Editing a nanobody against a Eubacteriales glycosyl transferase

The target was a glycosyl transferase from Eubacteriales, possibly a single domain of it: MQIKLFHKSQKELANAINTVIDQYYNDEIDEVVLKRLIFSLVKNNESKVFKDKNFTTIIKQRCGKRRLELLEKIIINEDRRCDQ

The starting nanobody (VHH), numbered sequentially like the target: EVQLQASGGGLVQAGGSLRLSCAASGRTSSLRAAAWFRQAPGKEREFVTAILLSGSATSYTDSVKGRFTISRDNAKNTVYLEMNSLKPEDTAVYYCATSTDALAIKRGPDGPSVYWGQGTQVTVSS

The predicted pose of the binder on its target:
């Protein structure tokens, strides 16, 4: 699955994150693909995800509580690759 | 540039508790995550726990789950590690780390943009 890696706005980024998470909840992608796509989106758009030790307001508002909790867990969880 | 000062280590009996602190100074506004690592004699430095500074999400290595708790106080630029039910196997030098890249914090010494404090010794006697 290919996705747009760089987004010009926080709104576009939030929509991309939500699409990936919703695909996971709908069993369209597995956890490995979910983690890879989320890491890619966050890595390539860091300044639109975070501001001053917080998520940006747009990310918080558009992702919603449930998706934001999953996003946080993916970001902070294991950085080990499947090829361990 | 970020400087980290870890403190709170010491000698305790097995089953005891300690609280470690890690105070950050310098350019702290862009920090995204913090972690604790430890290094026992003759072993490589290993991941213990991490916290995302923008929220409450945490990660723990399996051997400390339920016994250790990481927390943060962003107003004081300080991260804490509460260690309960300590075991002799927890004996190590504990290092705090922080990063401007939330995705890099768990990679340890090789992570880019990771700042390290001086270690604080924790010794757990049987």
């Amino acid at each position: 699955m290919q996705i747009k890696l760089f987004h010009k706005s926080q709104k576009e980024l939030a929509n991309a994150i939500n699409t990936v998470i919703d695909q996971y909840y709908n069993d369209e992608i597995d956890e490995v693909v979910l983690k890879r796509l989320i890491f890619s989106l966050v890595k390539n758009n860091e300044s639109k995800v975070f501001k001053d030790k917080n998520f940006t307001t747009i990310i918080k508002q558009r992702c919603g509580k449930r998706r934001l909790e999953l996003l946080e867990k993916i970001i902070i969880n294991e950085d080990r690759r499947c090829d361990q | 540039e970020v400087q980290l000062q870890a403190s709170g280590g010491g000698l305790v009996q097995a089953g005891g508790s300690l609280r470690l602190s890690c105070a950050a100074s310098g350019r702290t506004s862009s920090l995204r995550a913090a972690a604790w690592f430890r290094q026992a004699p003759g072993k490589e430095r290993e991941f213990v726990t991490a916290i995302l500074l923008s929220g409450s999400a945490t990660s723990y290595t399996d051997s400390v789950k339920g016994r250790f708790t990481i927390s943060r106080d962003n107003a004081k630029n300080t991260v804490y590690l509460e260690m309960n039910s300590l075991k002799p196997e927890d004996t190590a030098v504990y290092y705090c780390a922080t990063s401007t890249d939330a995705l890099a914090i768990k990679r340890g010494p090789d992570g880019p943009s990771v700042y390290w404090g001086q270690g604080t010794q924790v010794t757990v006697s049987s």

All structures and outcomes here were computed, with each predicted complex judged at its interface, and none was measured.

The first variant, A57G, ranked worse than the starting design. The binder's A57, in CDR2, had rested against the target's helical E72, and with glycine there the complex could not be modelled reliably. Glycine removes the methyl group and loosens the backbone, and either could have mattered. The starting design remained the incumbent, the best so far.

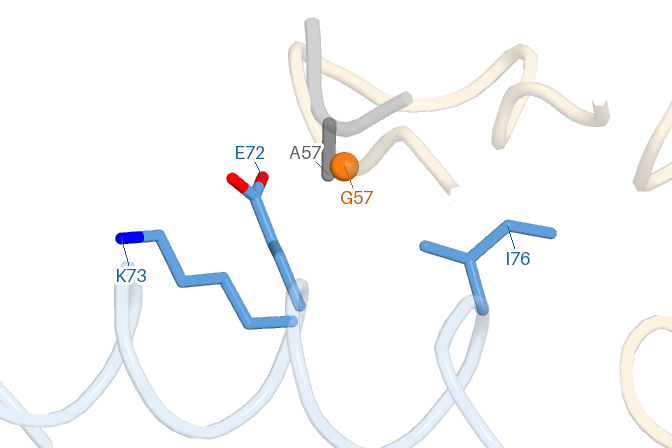
A57G beside the target's E72, K73 and I76, with the old side chain in gray, the new one in orange and target residues in blue. In every panel, a dashed line is a polar contact in that particular model; the discussion ignores those that don't recur across predictions.

L52P was predicted to destabilize the complex. This CDR2 leucine had lain against E72, I75 and I76 on a target helix, whereas the proline variant had no dependable placement. Proline has less reach and no backbone NH, so it may have both uncovered the isoleucines and distorted the loop.

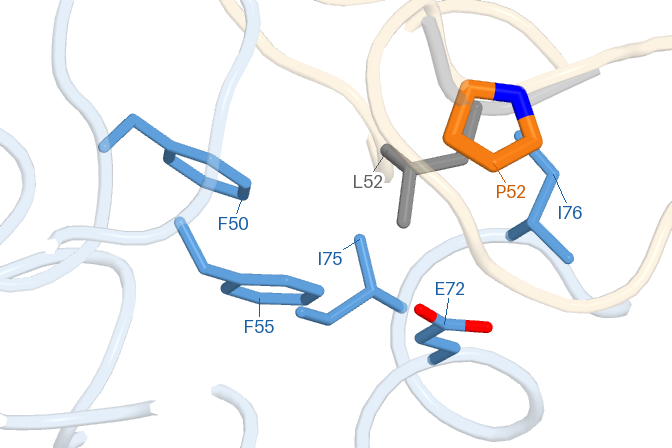
L52P laid onto the earlier design's pose, with the target's F50, F55, E72, I75 and I76.

With S54E, also in CDR2, the modelled interface deteriorated. The serine had nestled against the target's loop residues F50, N54 and F55 and shared a backbone hydrogen bond with its K53. No convincing arrangement emerged for glutamate, which was probably too long and too charged for a spot lined by aromatic rings.

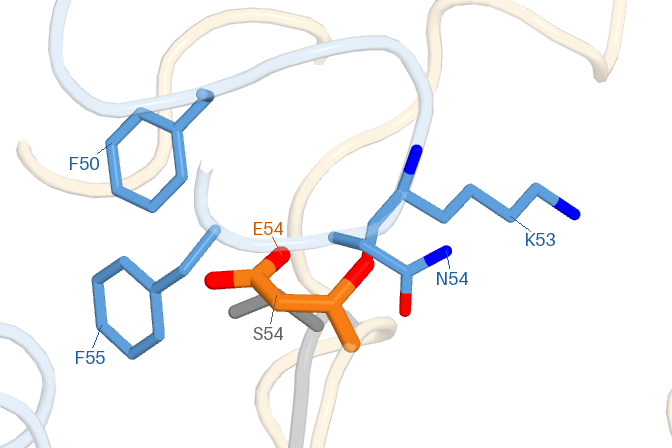
S54E among the target's F50, K53, N54 and F55.

The pair L31W and L52D ranked worse. The binder's L31, in CDR1, had only grazed the target's K53, while L52 had covered E72, I75 and I76. Aspartate would bring a negative charge beside a glutamate and two hydrophobic side chains, which makes it a plausible cause. However, the variant's position on the target was uncertain, and the tryptophan could also have contributed.

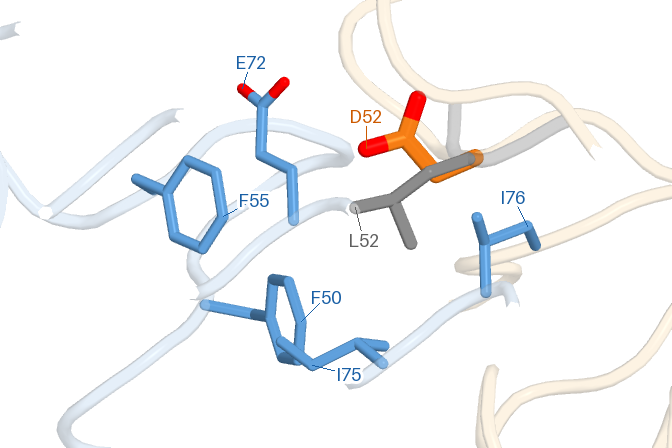
L52D laid onto the earlier design's pose, with the target's F50, F55, E72, I75 and I76.

Combining A57V with T100L was predicted to diminish binding. A57 had leaned on the target's E72, and T100, in CDR3, had just brushed its E46. Both edits added hydrophobic bulk near acidic residues, but without a trustworthy model of the complex their effects could not be separated.

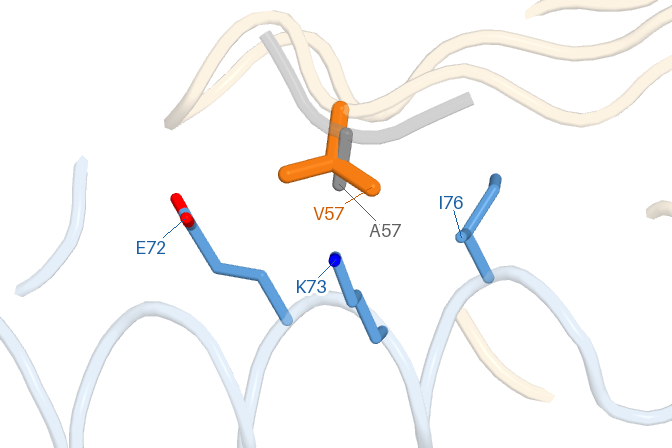
A57V next to the target's E72, K73 and I76.

S59N left the ranking essentially unchanged. The CDR2 serine had touched the target's I76 and hydrogen-bonded to its N77. Asparagine kept both interactions, lay more closely against N77 and added a hydrogen bond to the I76 backbone. Either small polar residue apparently served here, and the incumbent kept its serine.

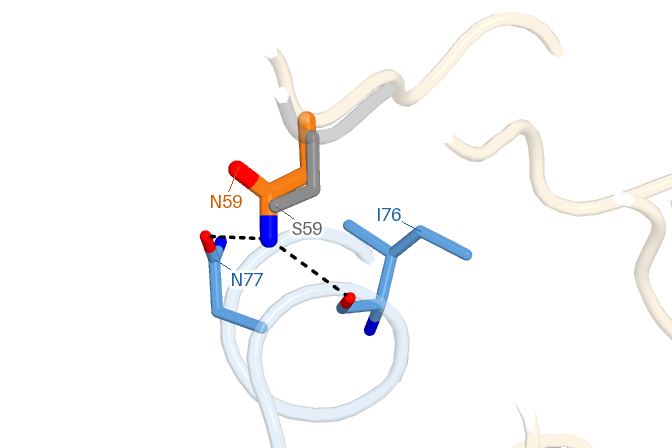
S59N with the target's I76 and N77.

When R32P was paired with A57V, the modelled interface deteriorated. The binder's R32, in CDR1, had formed a salt bridge with the target's E46 and lain against F50, while A57 had met E72. Proline cannot supply that charge pairing. Still, the variant could not be placed with confidence, and A57V had already appeared in a worse variant, so the arginine's share was unclear.

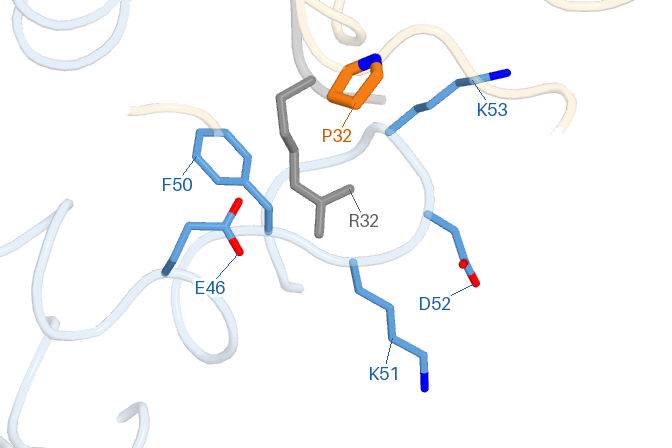
R32P laid onto the earlier design's pose, with the target's E46, F50, K51, D52 and K53.

A33V together with K106F was predicted to destabilize the complex. A33, in CDR1, had made only slight contact with the target's I76, and K106, in CDR3, had lain along its N77 and D79. Phenylalanine seems a poorer partner than lysine for that polar, acidic patch, and valine may have crowded its neighbors. No reliable structure was available to distinguish these possibilities.

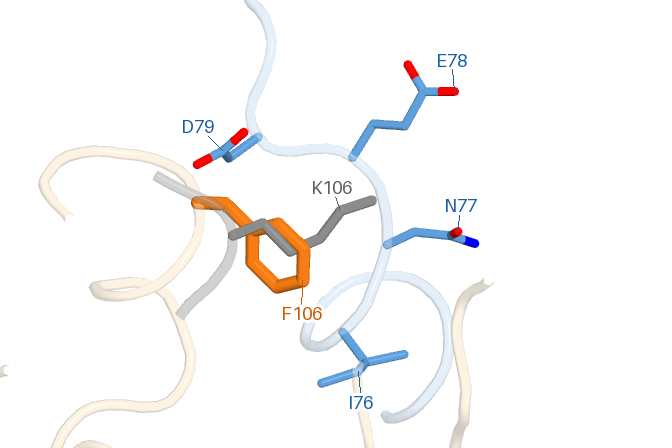
K106F laid onto the earlier design's pose, with the target's I76, N77, E78 and D79.

D101S was predicted to boost binding. The CDR3 aspartate had made no lasting contact with the target, but serine hydrogen-bonded to the target's E46, and the backbone of the binder's neighboring A102 did the same. Replacing a negative charge with a hydroxyl probably let the loop settle against this glutamate. A hydrogen bond from the binder's framework N77 to the target's K53 was lost along the way. This variant became the incumbent.

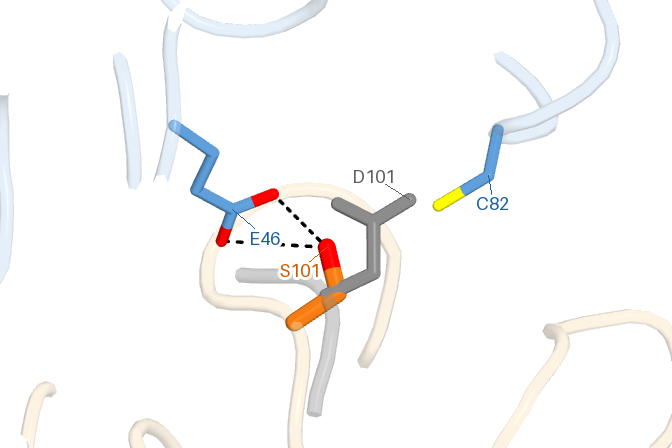
D101S with the target's E46 and C82.

On that background, S54A improved the modelled interface. In the incumbent, the serine had touched the target's F50 and N54 and made a backbone hydrogen bond with K53. Alanine gave up that bond but contacted F55 as well as F50 and N54. Taken with the glutamate result, this suggested that the site suited a small nonpolar side chain.

The surroundings shifted too. The binder's S56 gained a backbone hydrogen bond to the target's E72, and L52 exchanged its contact with I75 for one with F50. R32 settled against E46 while losing a hydrogen bond to the backbone of the target's D52. S54A joined D101S in the incumbent.

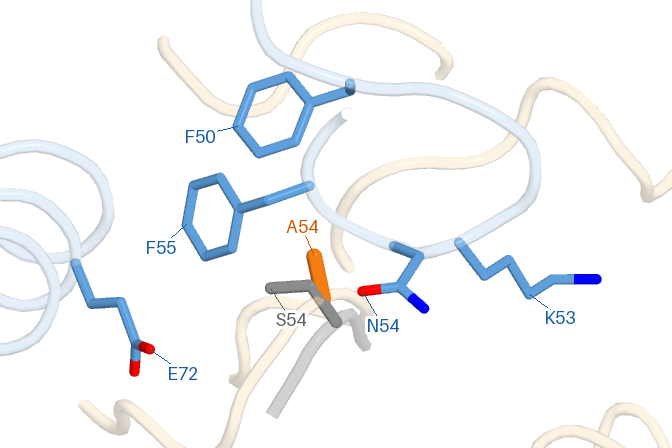
S54A among the target's F50, K53, N54, F55 and E72.

The next variant, R107E, ranked worse. This CDR3 arginine had skimmed the target's R80 and R81, so a charge reversal might have looked favorable, but the glutamate found no steady partner. Elsewhere, the binder's R32 lost its packing against E46 and L52 regained I75. These small shifts did not clearly explain the result, though they showed that an opposite charge nearby does not guarantee a salt bridge.

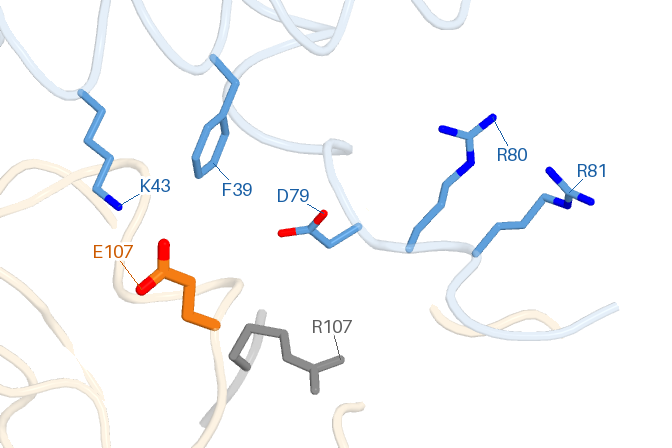
R107E with the target's F39, K43, D79, R80 and R81.

S29D with L52F was predicted to diminish binding sharply. The binder's S29, in CDR1, had lightly touched the target's D52 and K53, while L52 had sat among F50, F55, E72 and I76. The variant yielded no credible bound structure. Phenylalanine may have been too bulky for the space that leucine filled, and the new aspartate may have been repelled by the target's D52, but neither edit was tried alone.

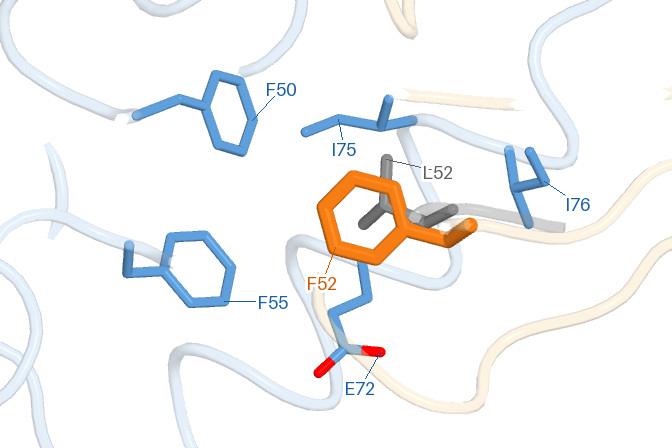
L52F among the target's F50, F55, E72, I75 and I76.

L53W and D110N together were predicted to stabilize the complex. In CDR2, tryptophan lay against the target's K53 just as leucine had, and its broad ring may have given the lysine's long side chain a better surface. In CDR3, D110 had touched the target's R81 and formed a salt bridge with it, whereas asparagine made no persistent contact. The binder's L52 also moved from F50 back to I75. The pair ranked better despite losing a salt bridge, and neither edit could be credited separately. Both entered the incumbent.

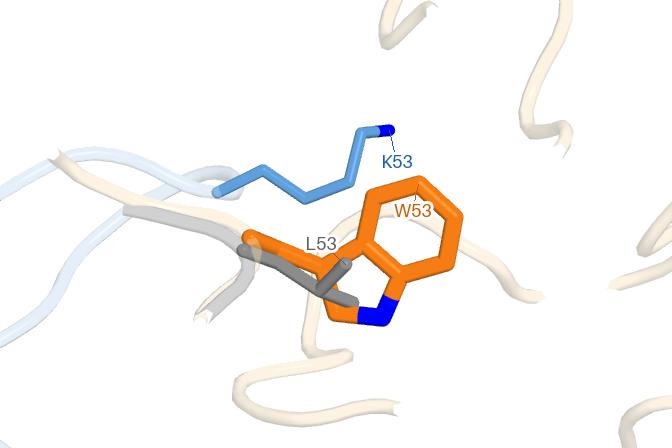
L53W beside the target's K53.

With A57K, the modelled interface deteriorated. By now the alanine contacted the target's E72, K73 and I76 and made a backbone hydrogen bond to E72. Lysine kept that bond, stayed against E72 and K73 and reached E69, but it lost I76 and formed no salt bridge with either glutamate. The binder's L52 also traded E72 for F50, and R107 lost its contact with the target's R81. Since glycine had also ranked worse, as had both variants containing valine, alanine's methyl group seemed about the right size for this spot on the helix.

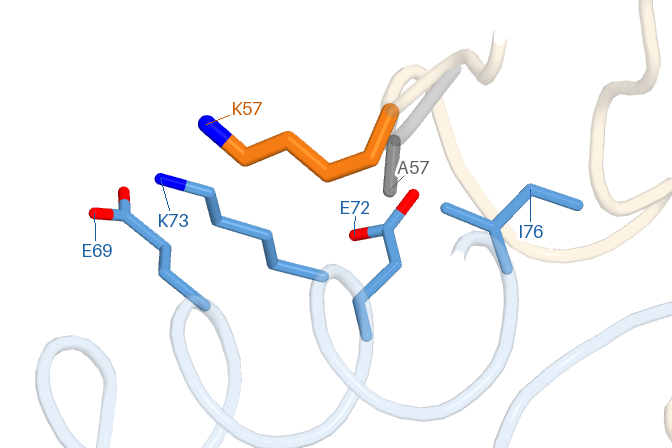
A57K with the target's E69, E72, K73 and I76.

L103F made no appreciable difference to the ranking. The CDR3 leucine had packed against the target's F39, V42, K43 and I75, and phenylalanine kept all of these while extending to E78 and C82. The binder's A104 gained a backbone hydrogen bond with E78, and K106 gained a hydrogen bond to the target's N77. In exchange, R32 lost both its salt bridge and its packing with E46, and A57 lost K73. The gains and losses may have cancelled, and the incumbent retained leucine.

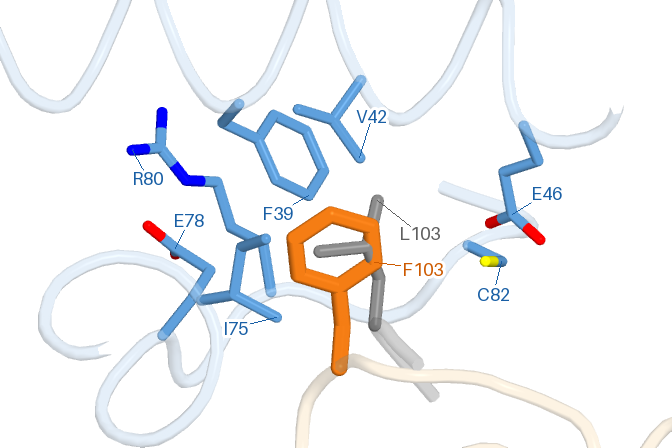
L103F with the target's F39, V42, E46, I75, E78, R80 and C82.

L31V ranked worse. The CDR1 leucine had only grazed the target's K53, and valine was similarly marginal against D52 and K53. Farther away, the binder's A57 lost K73 and R107 lost R81, while L52 gained F50. Direct contacts did not account for the result, so an effect on loop shape was possible. The incumbent stayed as it was.

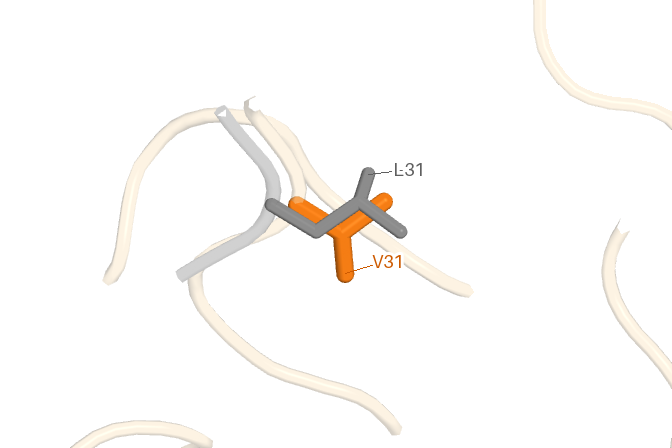
L31V, with no target residue close enough to be drawn.

The best design overall carried L53W, S54A, D101S and D110N. It ranked far better than the start, and its interface was predicted with confidence: EVQLQASGGGLVQAGGSLRLSCAASGRTSSLRAAAWFRQAPGKEREFVTAILWAGSATSYTDSVKGRFTISRDNAKNTVYLEMNSLKPEDTAVYYCATSTSALAIKRGPNGPSVYWGQGTQVTVSS

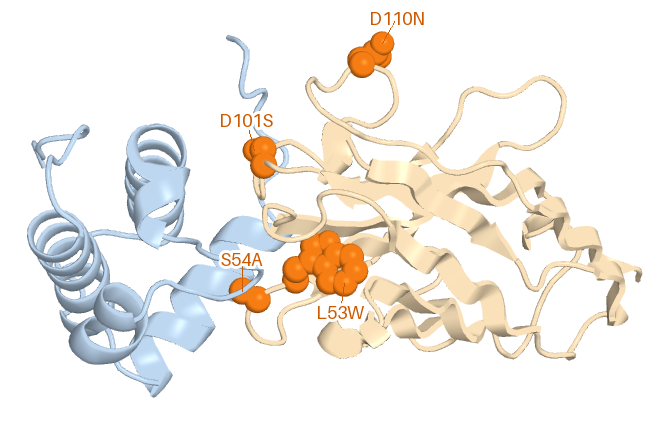
The final complex, with the target in pale blue, the binder in pale orange and the side chains that differ from the start as orange spheres.

For this target, the predictions favored a closely fitted CDR2. They kept leucine at binder position 52 against the target's E72, I75 and I76, and preferred alanine both at 54, against F50 and F55, and at 57, against the helix. Backbone hydrogen bonds from binder residues 56 to 58 secured E72 and K73, while serine or asparagine at 59 served the target's N77. Tryptophan at 53 covered the target's K53, though its benefit was seen only together with D110N.

Around the target's E46, the favored design offered hydrogen-bond donors and a positive charge: serine at 101, the A102 backbone and arginine at 32. The hydrophobic patch of F39, V42 and I75 accepted either leucine or phenylalanine at binder position 103. R107 ended up in a salt bridge with the target's D83, despite lying close to the like charge of R81.

The predictions argued against acidic residues at binder positions 54, 101 and 107, proline at 52, glycine or lysine at 57, and valine at 31. Aspartate or phenylalanine at 52, valine at 57 and proline at 32 were also suspect, but were seen only alongside other edits. Overall, small side chains matched to their immediate neighbors were favored more clearly than larger ones that simply reached more of the target.